# Mutating a nanobody against a TusA family sulfurtransferase

The target is a sulfurtransferase TusA family protein from Candidatus Acidulodesulfobacterales.

Target sequence: MDNNRKIDITGMCCSVPIIKISRELKDMQSGDILLALSDKVSMENDIPAFCRQSGNELLGLETSEQDQKLPEGTIAFYIKKG

Starting nanobody, numbered sequentially like the target: QVQLQESGGGLVQPGGSLRLSCAASGFTVRHYTMGWFRQAPGKEREFVAASAVIIETTNYADSVKGRFTISTDNAKNTVYLQMNSLNSGDTAVYYCAARRGFTEGIPRPEGYKYWGQGTQVTVSS

Computed backbone of the complex, before any changes:
């Protein structure tokens, strides 16, 4: 899945990943796609919740099993700026 | 080696119920939009129901709303279609399908990449 920007939130805890996602989206144009690379299972709950609350759209996820260019143990979240 | 395997089809009387199952392998159903489609003889394949669990979204065709329920069991990597109050118009081959992404809009068969072989549901008059 294509993207306009990528951020690496691997190794981050607590609210920091969501804050970084929010900051990056503020610098993007409506319709642009952000790839957020995560190594935390909790982001499968937190990122969809953030998208619902912030008016951004979660377009999908890809794991390293689905896309072998991704580092093992990671999940790429594709977020469309609303 | 993605596979979708439907089961649970059969012959049922009008007003009866069936539960279809779709066991998936080669991908995690929670990360996909999962759908059920059906095709009656001489008709085009039509949308029945879809679920994107991670964004908490389900959609149903108008003809099945209130009678059919799509659900998932993430631990078993399996999607279900509970079909209640069946009538002769529900007779069809039912297909499980999967697509990437969680888009809104009318679910078209062309957007789905993976398909099962289908299971026959027959509602006798």
């Amino acid at each position: 899945m294509d993207n306009n920007r990528k951020i690496d939130i691997t190794g981050m805890c607590c609210s920091v990943p969501i804050i970084k996602i929010s900051r990056e989206l503020k610098d993007m144009q409506s319709g642009d796609i952000l790839l957020a690379l995560s190594d935390k299972v909790s982001m499968e709950n937190d990122i969809p919740a953030f998208c619902r609350q912030s008016g951004n759209e979660l377009l999908g996820l890809e794991t390293s099993e689905q896309d072998q260019k991704l580092p093992e143990g990671t999940i790429a979240f594709y977020i469309k700026k609303g | 080696q993605v596979q979708l395997q439907e089961s649970g089809g059969g012959l049922v009387q009008p007003g009866g119920s069936l539960r279809l199952s779709c066991a998936a392998s080669g991908f995690t159903v929670r990360h996909y939009t999962m759908g059920w489609f059906r095709q009656a003889p001489g008709k085009e394949r039509e949308f029945v129901a879809a679920s994107a669990v991670i964004i908490e979204t389900t959609n149903y065709a108008d003809s099945v709303k209130g009678r059919f329920t799509i659900s998932t069991d993430n631990a078993k990597n399996t999607v279900y279609l509970q079909m209640n109050s069946l009538n002769s118009g529900d007779t069809a081959v039912y297909y499980c399908a999967a697509r990437r992404g969680f888009t809104e809009g009318i679910p078209r068969p062309e957007g789905y990449k993976y398909w099962g072989q289908g299971t026959q549901v027959t509602v006798s008059s």

All structures and binding outcomes here are computed, and none comes from a laboratory measurement.

1. What does Arg30Ser/Ile54Leu/Ile55Leu do to the nanobody? Prediction: it scores far below the starting design. Originally, Arg30 in CDR1 forms a salt bridge with target Glu44. In CDR2, Ile54 packs against the target's Glu44, Pro48 and Leu61, and Ile55 against its Leu58. The candidate has no reliable placement on the target. Serine removes a charge and leucine moves each side chain's branch point, but these effects cannot be separated here.

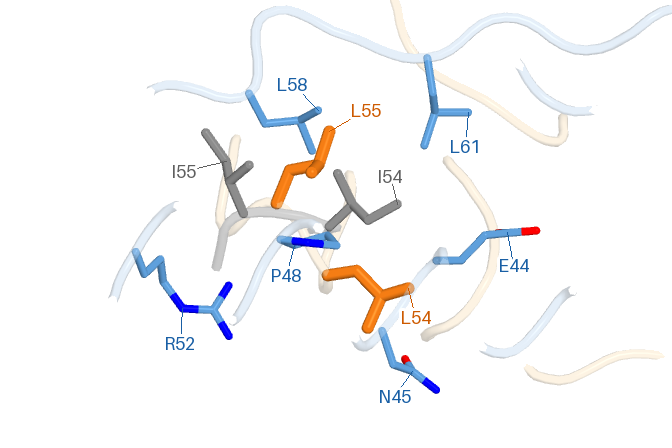
Ile54Leu and Ile55Leu near target Glu44, Pro48, Leu58 and Leu61, with old side chains gray, new ones orange and target residues blue. Here and below, any dashes link polar atoms that lie close in one sampled model; the description keeps to bonds found in a majority of the models.

2. How does Ile54Phe fare on its own? Prediction: the calculation strongly disfavors it relative to the starting design, and finds no convincing binding arrangement. Isoleucine sits between the target helix carrying Glu44 and Pro48 and the strand carrying Leu61. Phenylalanine is also hydrophobic, but its rigid ring may not fit that space.

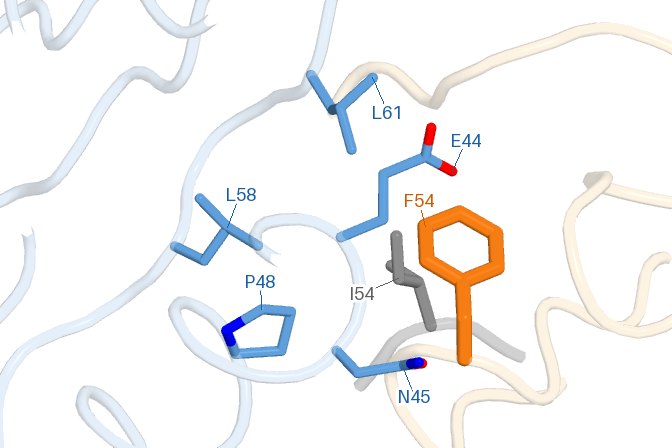
Ile54Phe beside target Glu44, Pro48, Leu58 and Leu61.

3. What comes of Glu56Gln/Arg100Ser/Phe102Met? Prediction: the candidate scores above the starting design and becomes the best design so far. Glu56 in CDR2 and Arg100 in CDR3 give up salt bridges to target Arg52 and Glu62, leaving Gln56 grazing target Arg52 and Ser100 grazing target Gln66. Phe102 lay along the target strand from Leu58 to Leu61, with a backbone hydrogen bond to Leu59, whereas Met102 packs only against Gly60 and Leu61. Meanwhile, binder His31 gains packing with target Thr63 and a backbone hydrogen bond to target Gln66. That adjustment may offset the losses, though no single mutation can take the credit.

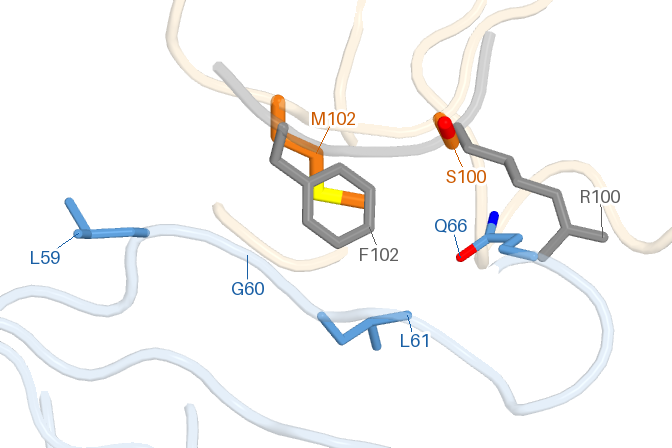
Phe102Met and Arg100Ser near target Leu59, Gly60, Leu61 and Gln66, with the old binder laid onto the new pose.

4. How does the new design respond to Ile54Gly/Gln56Leu? Prediction: the pair greatly destabilizes the complex, leaving no dependable model of it. Glycine has no side chain to replace the packing of Ile54 against target Glu44 and Leu61, and it makes the loop more flexible. Leucine puts a nonpolar group where Gln56 brushed the charged target Arg52. Either could contribute.

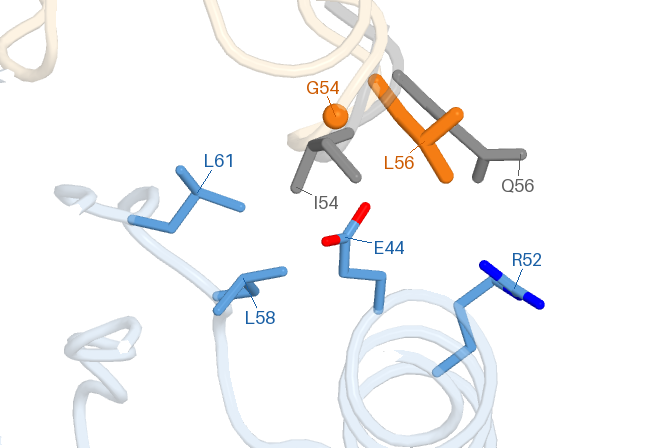
Ile54Gly and Gln56Leu near target Glu44, Arg52, Leu58 and Leu61, with the variant laid onto the earlier design's pose.

5. What is the effect of Tyr32Ile/Ser100Phe/Met102Arg? Prediction: it scores far below the best design so far, with no trustworthy docking. In CDR1, Tyr32 had rested against target Gln66, which Ser100 also skimmed, while Met102 covered target Gly60 and Leu61. A charge on that nonpolar patch may be costly, but so may losing one aromatic ring and adding another.

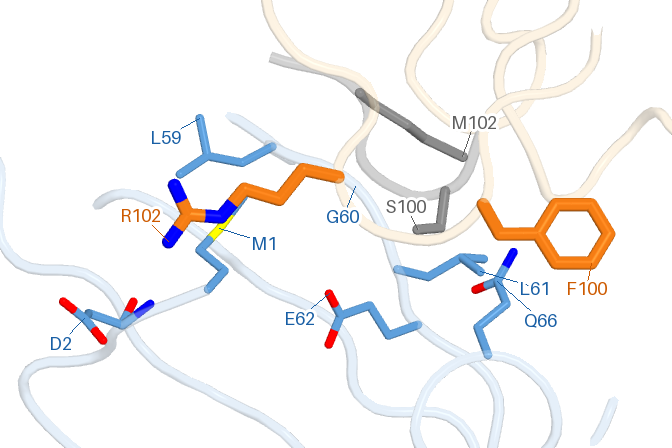
Met102Arg and Ser100Phe near target Gly60, Leu61, Glu62 and Gln66, with the variant laid onto the earlier design's pose.

6. What happens with Ile54Met? Prediction: this mutation is heavily disfavored against the best design so far, and the nanobody's position becomes uncertain. Methionine is hydrophobic but longer, unbranched and more flexible. Its failure to replace isoleucine against target Glu44 and Leu61 suggests that shape matters here as well as hydrophobicity.

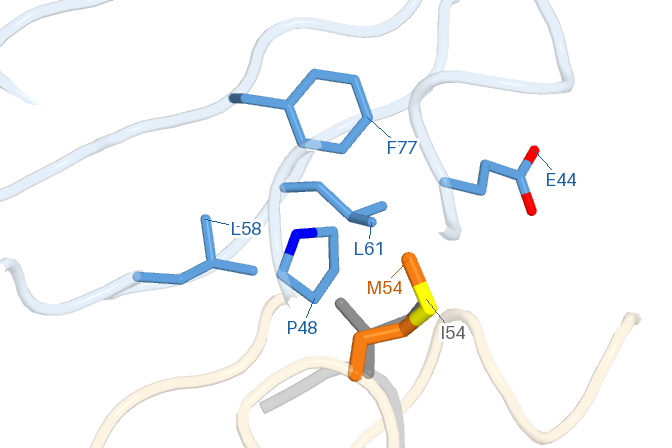
Ile54Met among target Glu44, Pro48, Leu61 and Phe77.

7. Where does Ile54Leu rank by itself? Prediction: it scores below the best design so far. Leu54 keeps contact with target Leu61 but loses target Glu44, and binder His31 loses its recent contacts with target Thr63 and Gln66. New hydrogen bonds from binder Tyr32 to target Gln66 and between the backbones of binder Met102 and target Leu59 do not compensate, nor does binder Thr103 packing against target Glu57. Moving the branch point apparently shifts the fit.

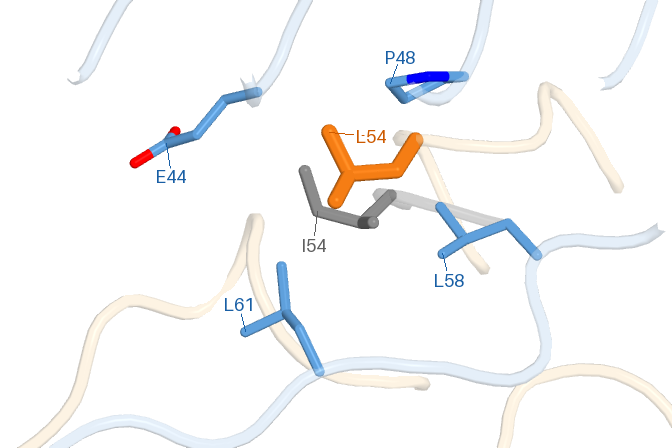
Ile54Leu alongside target Glu44, Pro48, Leu58 and Leu61.

8. What does the calculation make of Tyr32Asn/Ile54Tyr? Prediction: the candidate is strongly disfavored compared with the best design so far and has no credible bound structure. Asparagine offers less surface than tyrosine for packing against target Gln66. Tyr54 brings a ring to the site by target Glu44 and Leu61, where phenylalanine also fared badly. Crowding is plausible, although the two mutations are confounded.

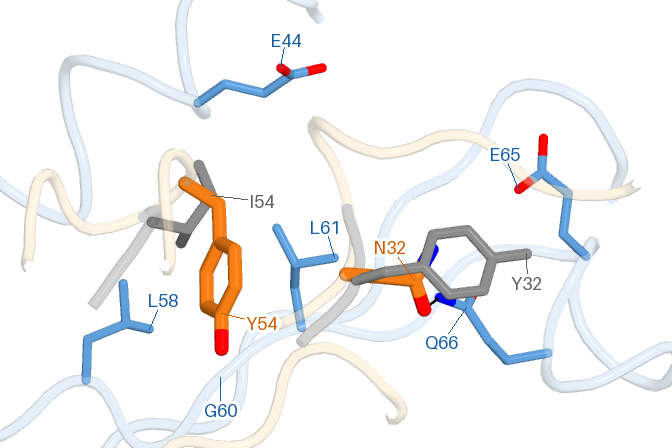
Ile54Tyr and Tyr32Asn near target Glu44, Leu58, Leu61 and Gln66.

9. What does Gly101Gln do in CDR3? Prediction: it greatly stabilizes the complex, and this candidate becomes the best design so far. Gly101 made no persistent contact. Gln101 packs against target Leu61 and forms a backbone-to-backbone hydrogen bond with it. Since glycine has the same backbone groups, the likely explanation is that glutamine helps hold the loop in a shape that pairs with the target strand, while adding packing surface.

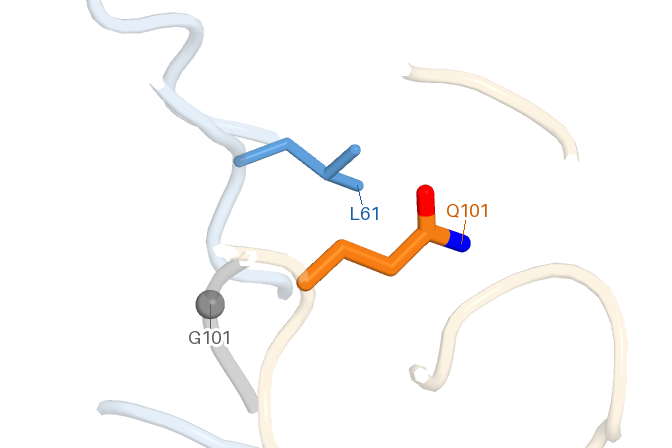
Gly101Gln at target Leu61, with the old binder laid onto the new pose.

10. How does Ile54Thr compare? Prediction: it scores below the best design so far. Threonine branches at the same carbon as isoleucine but is shorter and more polar. It still packs against target Leu61 but loses target Glu44, and binder Thr103 loses its side-chain hydrogen bond to the backbone of target Leu59. Branching alone seems insufficient without isoleucine's reach.

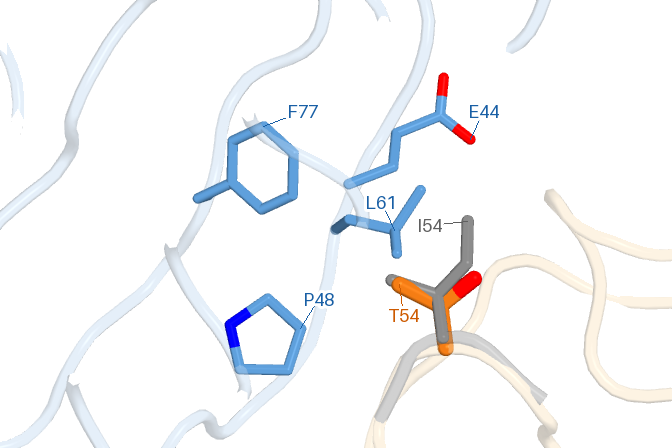
Ile54Thr next to target Glu44, Pro48, Leu61 and Phe77.

11. What follows from Tyr32Arg/Thr103Val? Prediction: the pair destabilizes the complex by a wide margin. Arg32 only skims target Gln66, where tyrosine packed. Thr103 in CDR3 packed against target Leu59 and hydrogen-bonded to it through both backbone and side chain, but Val103 contacts target Met1 instead. Binder Gln101 loses its hold on target Leu61, whose backbone now pairs with binder Met102, and Met102 leaves target Gly60. The loop seems to slip along the strand, though either mutation could be responsible.

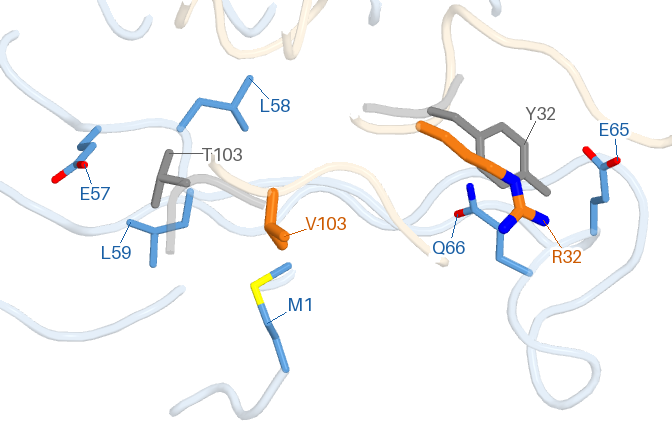
Thr103Val and Tyr32Arg near target Met1, Leu59 and Gln66.

12. And Thr103Phe? Prediction: it scores about level with the best design so far and is not carried forward. Phenylalanine lacks the hydroxyl that bonded to target Leu59, but it keeps the backbone pairing and the packing with that residue. This suggests that the hydroxyl is dispensable as long as the loop stays in register.

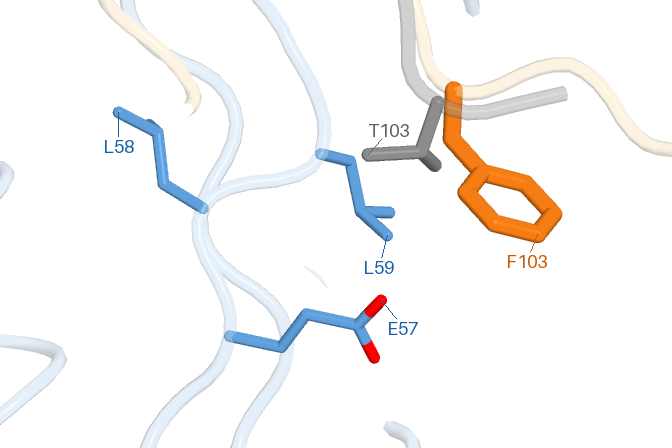
Thr103Phe beside target Glu57, Leu58 and Leu59.

13. What does His31Pro do in CDR1? Prediction: it falls far below the best design so far, and no binding mode is well supported. His31 hydrogen-bonds to target Glu44, packs against target Thr63 and Ile75, and makes a backbone hydrogen bond to target Gln66. Proline has neither a polar side chain nor a backbone NH, and it restricts the loop, so it probably disrupts both contacts and conformation.

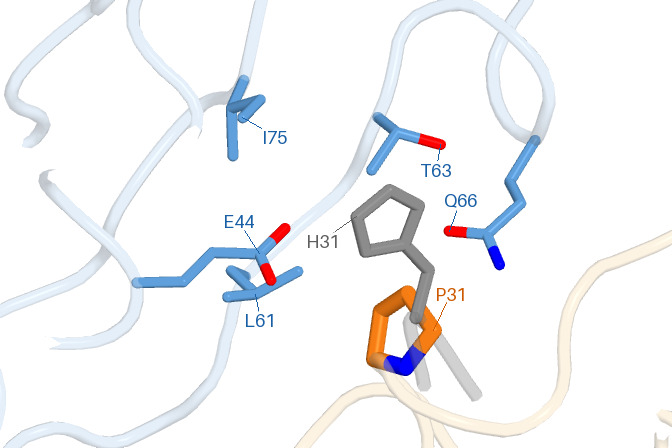
His31Pro among target Glu44, Thr63, Gln66 and Ile75.

14. How is Met102Thr received? Prediction: the calculation neither favors nor disfavors it appreciably, so methionine stays. In the current design, Met102 packs against target Met1, Gly60, Glu62 and Tyr78. The shorter threonine makes only glancing contact with target Met1, Leu59 and Gly60, and binder Thr103 loses its side-chain hydrogen bond to target Leu59. The contacts do not explain why these losses cost so little.

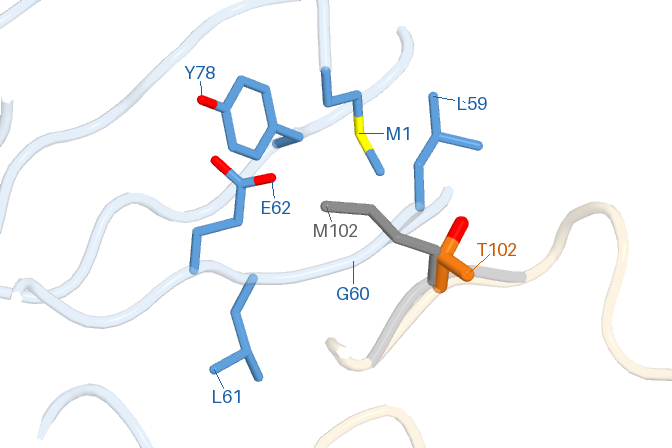
Met102Thr near target Met1, Leu59, Gly60, Glu62 and Tyr78.

15. What about Ile55Val/Gln101Trp? Prediction: the calculation strongly disfavors it against the best design so far. Val55 keeps target Leu58 but loses target Gly60. Trp101 lies against target Met1 and Leu59, giving up glutamine's packing and backbone bond with target Leu61. Binder Ile54 also leaves target Leu61, and binder Gln56 loses a hydrogen bond to target Arg52. In CDR1, His31 gains packing against target Glu44 and Leu61 but loses its bond to target Gln66, which now bonds with Tyr32. The bulky tryptophan may displace CDR3, but its effect is not isolated.

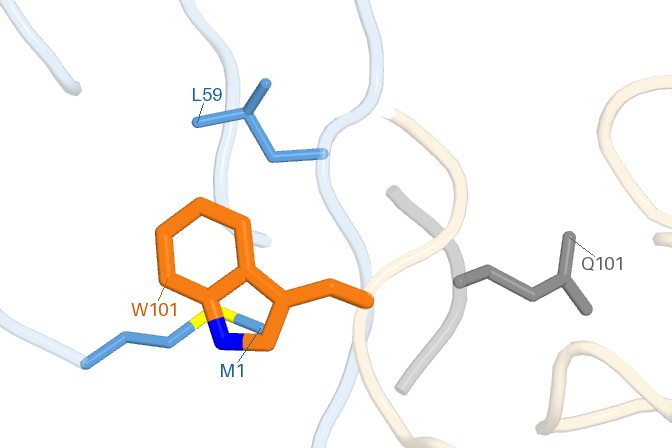
Gln101Trp by target Met1 and Leu59, with the old binder laid onto the new pose.

16. What is the result of Gln56Glu/Ser100Arg? Prediction: the pair stabilizes the complex and is kept. Glu56 replaces a hydrogen bond to target Arg52 with a salt bridge and packing. Arg100 forms a salt bridge with target Glu62, where serine only brushed the surface. Binder Thr103 loses its side-chain hydrogen bond to target Leu59 but keeps the backbone pairing. Charge complementarity probably explains the gain, though each mutation's share is unknown. Both restore starting residues, so their removal in candidate 3 may have been a cost hidden by Phe102Met.

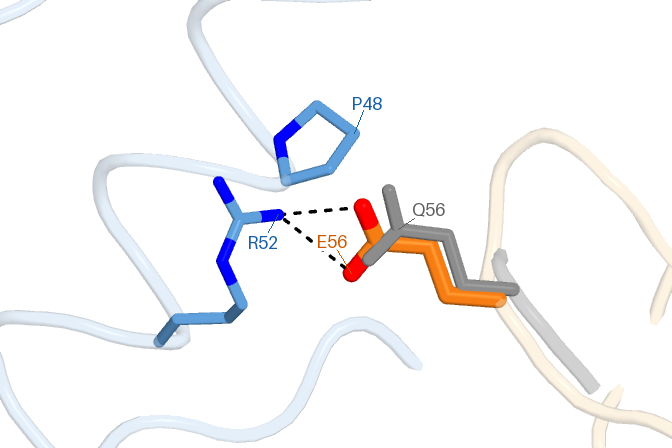
Gln56Glu near target Pro48 and Arg52.

Candidate 16 is the best design overall. It differs from the starting nanobody only by Gly101Gln/Phe102Met, scores far above it and has a confidently modelled interface.

Final sequence: QVQLQESGGGLVQPGGSLRLSCAASGFTVRHYTMGWFRQAPGKEREFVAASAVIIETTNYADSVKGRFTISTDNAKNTVYLQMNSLNSGDTAVYYCAARRQMTEGIPRPEGYKYWGQGTQVTVSS

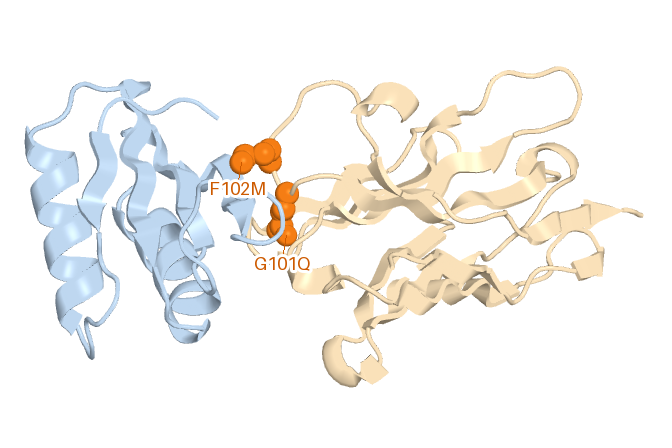
The whole final complex, with the target pale blue, the binder pale orange and side chains that differ from the start as orange spheres.

The predictions favor a binder whose CDR3 lies along the target strand, pairing the backbone of Gln101 with target Leu61 and that of residue 103 with target Leu59. Glutamine in place of glycine at 101 gives the clearest gain from a single mutation. Its neighbors are more tolerant: methionine or threonine serves at 102, and threonine or phenylalanine at 103.

In CDR2, the calculations favor isoleucine at 54, spanning target Glu44 and Leu61. Leucine and threonine score lower there, and phenylalanine and methionine far lower. In CDR1, they favor His31, with its hydrogen bonds and packing, over proline. Opposite charges complete the modelled interface, with binder Glu56 facing target Arg52, Arg100 facing target Glu62 and Arg30 facing target Glu44. Binder Arg30, Tyr32 and Ile55 are reasonable to keep, although they change only in combination with other mutations. Above all, the predictions argue against reshaping position 54, putting proline at 31 or shifting CDR3 out of register with the target strand.